# Editing a nanobody against bacterial methionine–tRNA ligase

The target is bacterial methionine–tRNA ligase, possibly a single domain of it: MKEEISINDFAKIDIRIGTILAAEHVPETDKLIKCTVDLGEEEPRTIVSGIAHLRDPEDLVGKQVPYIANLAPRTIKGIESNGMLLAVGDSDAFALLHPDNDVPSGTAGK

The starting nanobody, numbered sequentially rather than by an antibody scheme: QLQLVETGGGLVKPGGSLRLSCVVSGFILSNSTMAWVRQAPGKELEWVSSIRVRRGRTYYEDSVKGRFTISTDNAKNTLYLQMSSLKPEDTAVYYCARRLWSIDPDEEVFSHWGQGTQVTVSS

Predicted structure:
């Protein structure tokens, strides 16, 4: 169990529903997918996720998933990644999360 | 018990071929992404190839692409690496492993691996 946090600590995390517009496998890796994600901003973001060994890129396109939108940018295999996909489970019970109905891209999680 | 047993290594001349085998037990091969990794003397572990078994989707690091072929025989719970056009730089201990998930895309997470099988490419 991680340490207890306050609601003010949780409020620092900007969770947004993103729509995956495009997804492609990152060459010379077996786990990285480069996603083009609509987060309701003027331009889509590039976000790299380590799930190619669990999901095919073509199966992600059109899906809505929650993203951590306010992580500092990271460079992963030469690709600047701006955010992080939120998912659940482990290698035996991995699952993506989806809204129970479609929402506008960029809809905030609270 | 999860077990992985690598075999098929040996000494071979440059340009030669070997087939490595990895017999697995303790998990469902068809639901896994299996990998070959290698370690040359004094070097870090290097990912070589993977197969997402259910879909038959394969991945290769660039220096082995076109020379190595990863495959499985699900009925025998066996993973293979067919190596051809071998070069001295392919000399390493070869391990098979199951790729596991980490939320951090930079983190490499694998199952246990066996003792490995030595491949030596030398004149």

All structures and binding changes here are computed predictions, not laboratory measurements.

## Leu100Gly and Trp101Phe

The first mutant has glycine in place of Leu100 and phenylalanine in place of Trp101, both in the binder's CDR3 loop. Leu100 rests on target Ser91, and its backbone hydrogen-bonds to His53. Trp101 lies against target Leu54, Ala87, Val88, Gly89 and Phe94, with a backbone bond to Ser91.

For this pair, predicted binding is higher, and the mutant becomes the running best. Gly100 keeps the backbone bond, Phe101 meets target Ile51, Leu54, Asp90 and Phe94, and binder Pro105 reaches target Ser49. Smaller residues may seat the loop better on this largely hydrophobic patch.

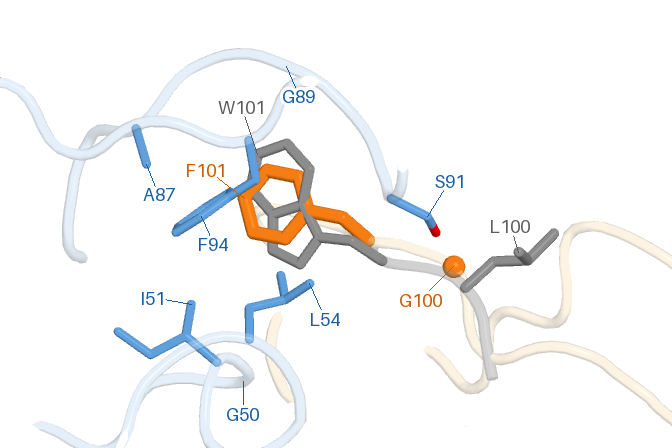
Gly100 and Phe101 (orange) replace leucine and tryptophan (gray) near target Ile51, Leu54, Ser91 and Phe94 (blue). Each close-up shows one of several predicted models, with close polar atoms joined by dashes; some don't hold up in repeat predictions, and the text doesn't count them.

## Ser50Arg and Gly100Tyr

This mutant has arginine in place of Ser50 in CDR2 and tyrosine in place of Gly100. Ser50 hydrogen-bonds to target Asp30, and the Gly100 backbone to target His53.

With these edits, the binder likely ranks far below the running best. No reliable bound arrangement emerges. Either large side chain might crowd a close approach to the target.

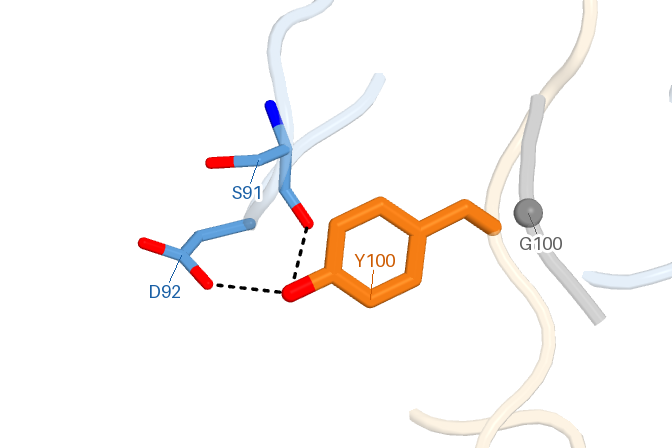
Tyrosine in place of Gly100, with target Ser91 and Asp92.

## Thr33Tyr, Arg57Lys and Glu108Trp

Here we have tyrosine in place of Thr33 (CDR1), lysine in place of Arg57 (CDR2) and tryptophan in place of Glu108 (CDR3). Thr33 sits against target His53, Arg57 has no lasting contact, and Glu108 grazes target Lys31.

The predicted outcome is a greatly destabilized complex. The binder's placement is too uncertain to read contacts from. Added bulk at 33 or 108 is a plausible cause, but the edits cannot be separated.

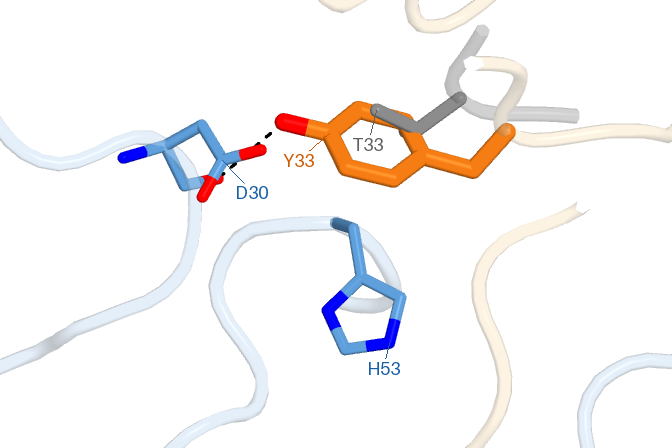
Tyrosine in place of Thr33, with target Asp30 and His53.

## Gly100Leu

Leucine in place of Gly100 restores the starting residue where the backbone bonds to target His53.

Relative to the running best, this edit is likely detrimental to binding. That bond survives and the Phe101 backbone gains one to target Ser91, but Pro105 leaves target Ser49. Glycine thus contributes in its own right, perhaps by allowing a loop shape that leucine resists.

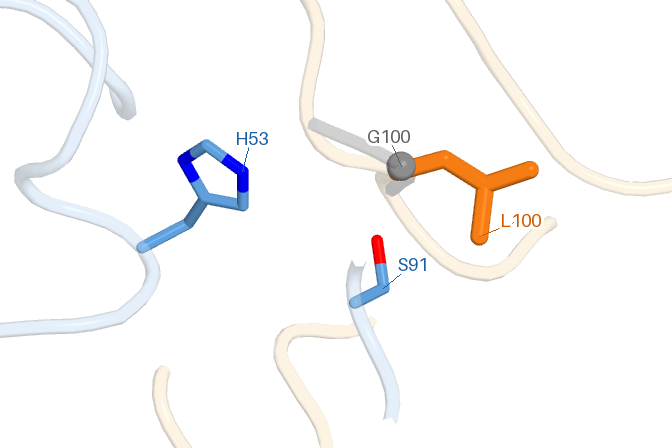
Leucine in place of Gly100, with target His53 and Ser91.

## Arg57Ser and Phe101Asp

This mutant carries serine in place of Arg57, which has no consistent partner, and aspartate in place of Phe101, which contacts target Ile51, Leu54, Asp90 and Phe94.

In modelled binding, the mutant is impaired. Asp101 hydrogen-bonds to target Ser91 but gives up the hydrophobic contacts and sits near the like charge of target Asp90. Binder Ile103 and Pro105 lose contacts too. The polar bonds probably cannot repay the lost packing, although Ser57 may share the blame.

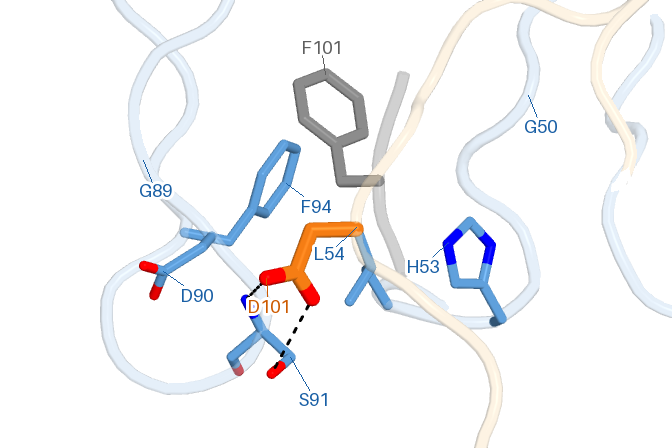
Aspartate in place of Phe101, with target Leu54, Asp90, Ser91 and Phe94.

## Thr33His

Histidine in place of Thr33 changes a CDR1 residue that leans on target His53.

The computed call is that binding is sharply down. With no dependable model of the complex, the reason is an inference: a ring may not fit here, which would also suit the result for the Tyr33 mutant.

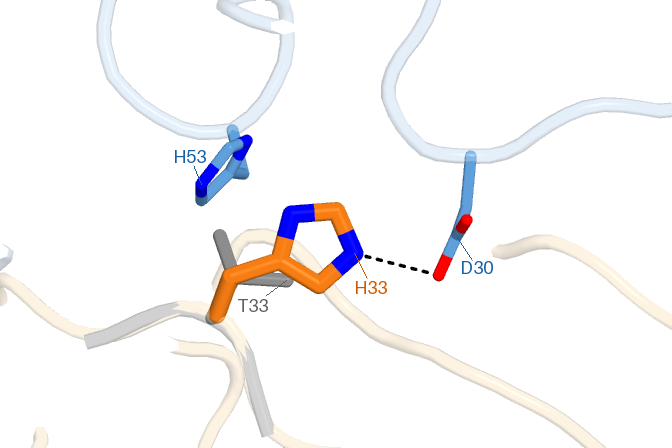
Histidine in place of Thr33, with target Asp30 and His53.

## Phe101Leu

Leucine in place of Phe101 puts an aliphatic side chain where the ring meets target Ile51, Leu54, Asp90 and Phe94.

For this edit, expected binding is lower. Leu101 retains only Phe94 of those partners, and binder Ile103 comes off target Met84. Hydrophobicity alone seems insufficient, as the patch appears to need a ring's breadth.

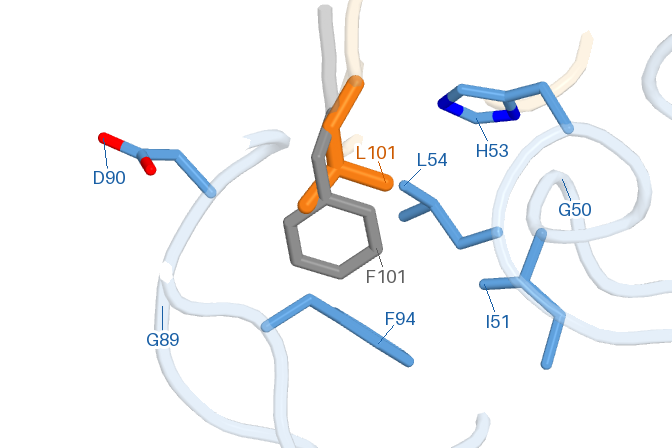
Leucine in place of Phe101, with target Ile51, Leu54, Asp90 and Phe94.

## Arg57Phe and Arg98Lys

The edits are phenylalanine in place of Arg57, which makes no persistent contact, and lysine in place of Arg98, a CDR3 residue salt-bridged to target Asp92.

With both, the binder likely ranks alongside the running best, and neither is kept. Phe57 finds no regular partner, while Lys98 trades the salt bridge for a hydrogen bond to the backbone of target Ser91. One polar contact may compensate for the other.

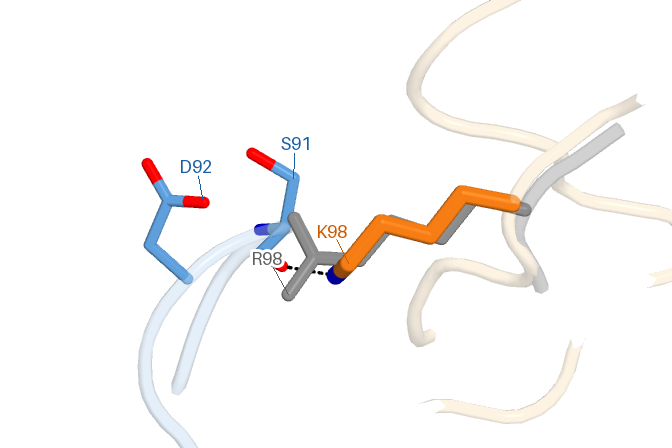
Lysine in place of Arg98, with target Ser91 and Asp92.

## Thr33Ser

Serine in place of Thr33 removes a methyl group from the side chain beside target His53.

The edit is predicted to destabilize the complex. Ser33 still touches that histidine and even hydrogen-bonds to its backbone, so the contacts do not explain the drop. Threonine's branched shape may be the best fit among those tried.

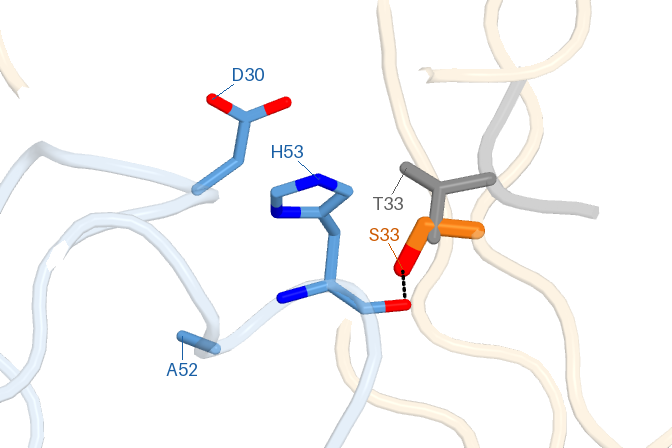
Serine in place of Thr33, with target Asp30, Ala52 and His53.

## Arg57Tyr and Pro105Phe

This mutant has tyrosine in place of the unengaged Arg57 and phenylalanine in place of Pro105. The proline nestles against target Ser49 and Ile76, and its backbone bonds to target Lys31.

The pair is likely very detrimental relative to the running best, and no trustworthy binding geometry results. Since position 57 accepts a ring in an earlier mutant, losing the compact, rigid proline is the likelier cause, though unproven.

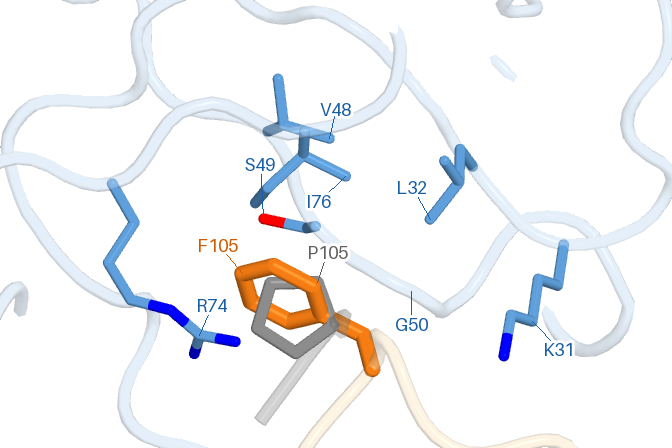
Phenylalanine in place of Pro105, with target Lys31, Ser49 and Ile76.

## Arg98Pro

Proline in place of Arg98 changes the salt-bridge partner of target Asp92.

As to binding, this mutant is predicted to be impaired. The bridge disappears, Pro98 only brushes target Ser91, and Pro105 loses target Ser49. Because the Lys98 mutant holds level, the cost may lie in losing a long, positive side chain or in constraining the backbone.

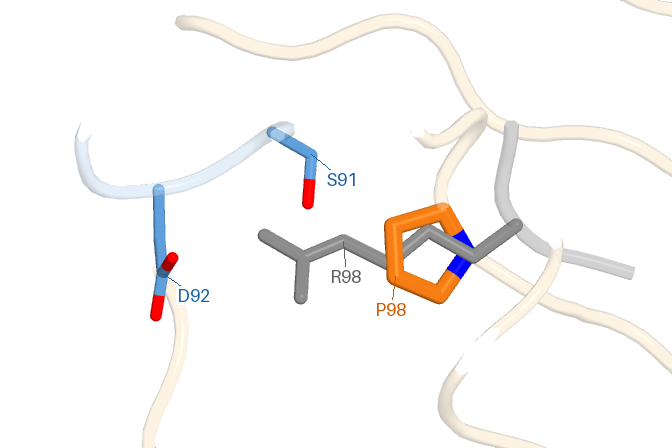
Proline in place of Arg98, with target Ser91 and Asp92.

## Arg52His and Asp104Glu

Here the binder has histidine in place of Arg52 (CDR2) and glutamate in place of Asp104 (CDR3). Arg52 touches target His53 and pairs with target Asp56, while Asp104 pairs with target Arg74.

The prediction here is that binding is far down, with no credible docked structure. Histidine is shorter than arginine and mostly neutral, and glutamate is longer than aspartate, so either edit could disturb the local fit.

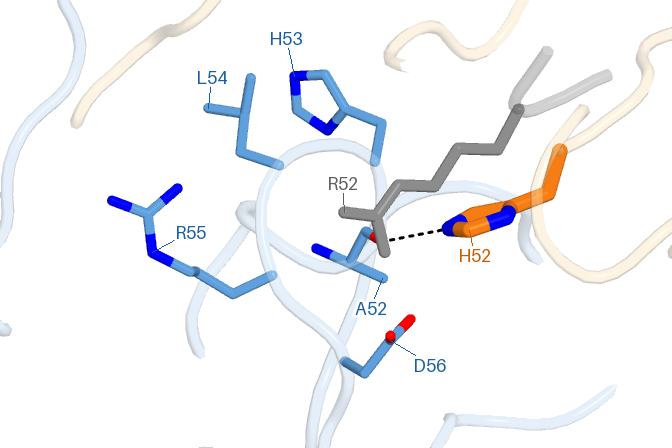
Histidine in place of Arg52, with target His53, Leu54 and Asp56.

## Val109Asp

Aspartate in place of Val109 adds a charge at a CDR3 position with no stable target contact.

For this edit, computed binding is higher, making the mutant the running best. Asp109 forms a salt bridge with target Lys31, while binder Trp47 and Asp106 gain contacts with target Thr29 and Ile76, respectively. Giving an idle position a polar partner probably accounts for the gain.

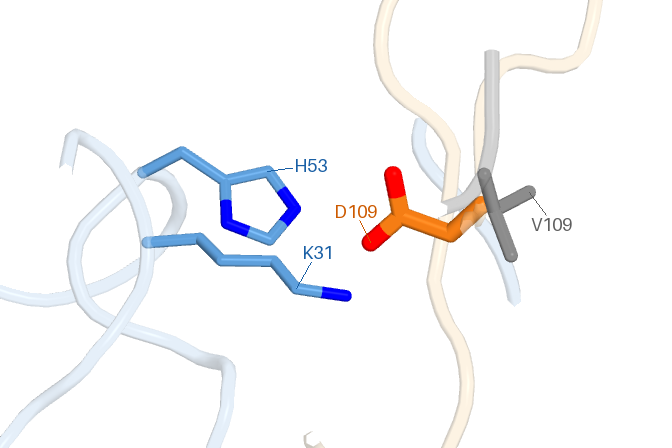
Aspartate in place of Val109, with target Lys31 and His53.

## Arg52Asn, Ile103Gln and Asp109Tyr

This mutant combines asparagine in place of Arg52, glutamine in place of Ile103 and tyrosine in place of Asp109. Arg52 lies along target His53, Leu54 and Arg55, bonding to the Leu54 backbone and bridging to Asp56. Ile103 touches target Met84, and Asp109 pairs with target Lys31.

With these edits, the binder likely ranks above the running best, and all three are carried forward. Asn52 only skims target Ala52 and His53, Gln103 keeps target Met84, and Tyr109 hydrogen-bonds to target Asp90. Binder Arg54 and Arg55 gain salt bridges to target Asp56 and Glu58, respectively. These may offset the lost bridges, but no single edit can take the credit.

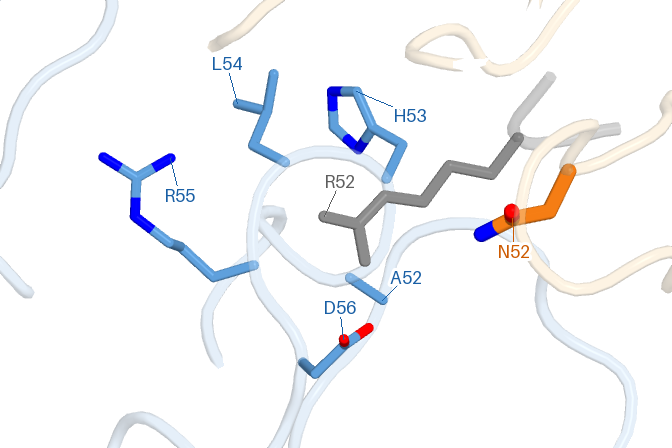
Asparagine in place of Arg52, with target Ala52, His53 and Asp56.

## Phe101Ile and His112Thr

The edits are isoleucine in place of Phe101 and threonine in place of His112, both in CDR3. Phe101 covers target Ile51, Leu54, Ala87, Asp90 and Phe94, with a backbone bond to Asp90. His112 hardly reaches target Ser91.

The modelled outcome is a strongly destabilized complex. Ile101 loses target Ile51 and Ala87, Thr112 has no firm contact, and Tyr109 loses its bond to target Asp90. As with leucine, the missing ring is a likely cause, though Thr112 may contribute.

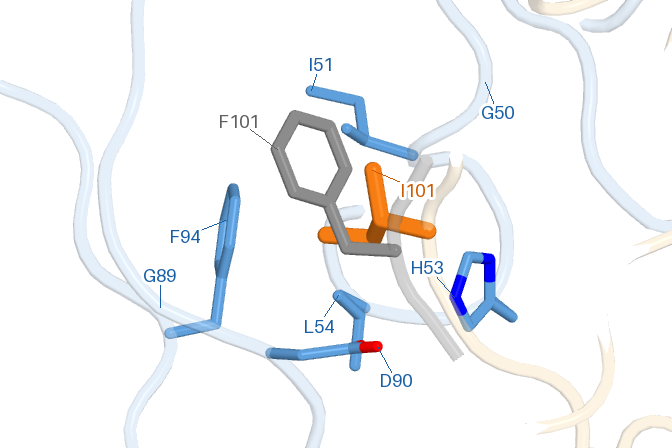
Isoleucine in place of Phe101, with target Ile51, Leu54, Asp90 and Phe94.

## Tyr109Leu

Leucine in place of Tyr109 alters a residue that hydrogen-bonds to target Asp90.

Compared with the running best, the edit is likely harmful to binding. Leu109 has no sustained contact, and the bonds from the Phe101 backbone to target Asp90 and from Ser111 to target Ser91 also vanish, despite gains at binder Arg99 and Pro105. Like valine, leucine lacks the polar group this position seems to need.

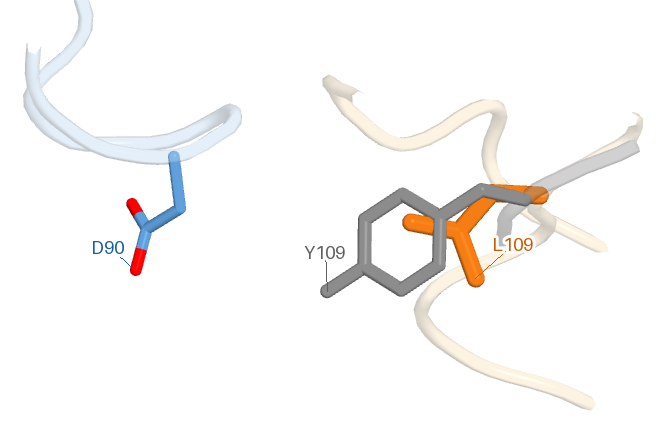
Leucine in place of Tyr109, with target Asp90.

## Arg55Tyr

Tyrosine in place of binder Arg55 changes a CDR2 residue salt-bridged to target Asp56 and Glu58.

In predicted binding, the mutant is essentially unchanged, and arginine stays. Tyr55 lies against target Asp56 and hydrogen-bonds to it, which may be worth about as much as the salt bridges.

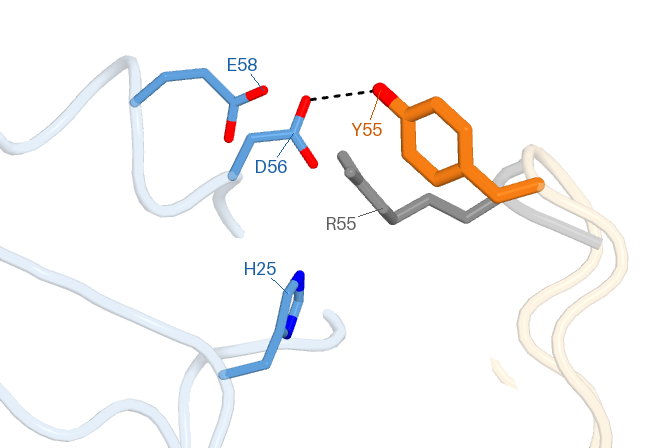
Tyrosine in place of Arg55, with target His25, Asp56 and Glu58.

## Tyr59Arg

Arginine in place of Tyr59 brings a positive charge to a CDR2 position resting on target Glu28, Thr29 and Asp30.

The computed call is that binding is about flat, so tyrosine stays. Arg59 keeps those contacts, adding a salt bridge to target Asp30 and a bond to the Glu28 backbone. Lost packing of Ser50 against target Asp30 and of Phe101 against target Asp90 may cancel the benefit.

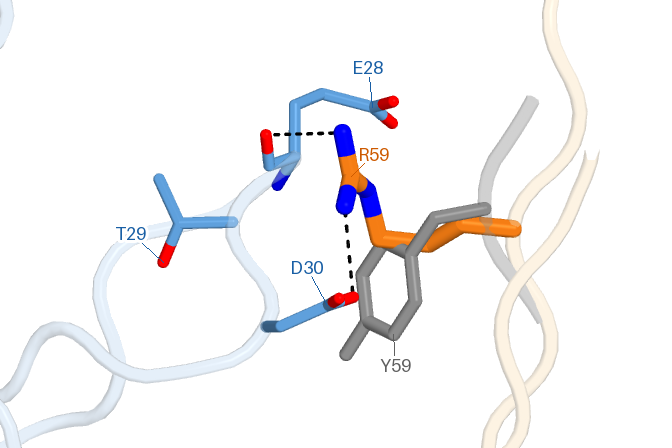
Arginine in place of Tyr59, with target Glu28, Thr29 and Asp30.

## The final design

The overall best differs from the start by Asn52, Gly100, Phe101, Gln103 and Tyr109. It is predicted to bind far better, with moderate confidence in the modelled interface.

Its sequence: QLQLVETGGGLVKPGGSLRLSCVVSGFILSNSTMAWVRQAPGKELEWVSSINVRRGRTYYEDSVKGRFTISTDNAKNTLYLQMSSLKPEDTAVYYCARRGFSQDPDEEYFSHWGQGTQVTVSS

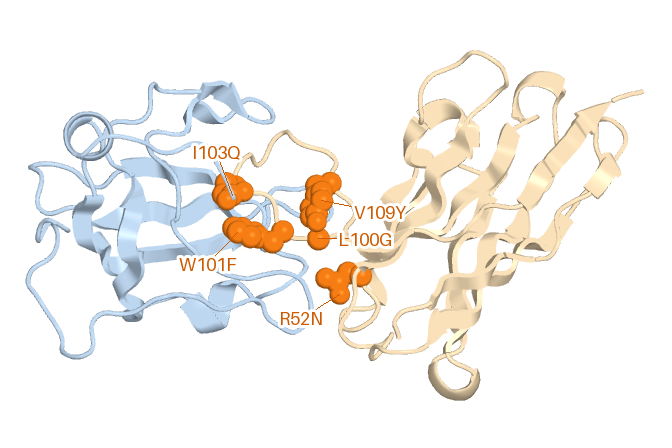
The final complex, with the target pale blue, the binder pale orange and side chains that differ from the start as orange spheres.

## What this target wants from a binder

The predictions favor an interface carried mainly by CDR3. Binder position 101 prefers an aromatic ring over target Ile51, Leu54 and Phe94, with glycine beside it at 100. Position 109 does best with a polar partner, whether aspartate reaching target Lys31 or tyrosine reaching target Asp90. In CDR1, threonine at 33 suits target His53 better than serine or histidine does.

Around this core, the favored design matches charges: binder Arg54, Arg55, Arg98 and Arg99 meet acidic target residues, while Asp104 and Asp106 meet target Arg74. Binder positions 55, 57 and 59 tolerate some change, and an added salt bridge need not raise predicted binding.

The predictions argue against aliphatic or acidic residues at 101, rings at 33, proline at 98 and purely hydrophobic side chains at 109. They also suggest caution with bulk at 50, 100 and 105, although the largest losses there come from combined edits.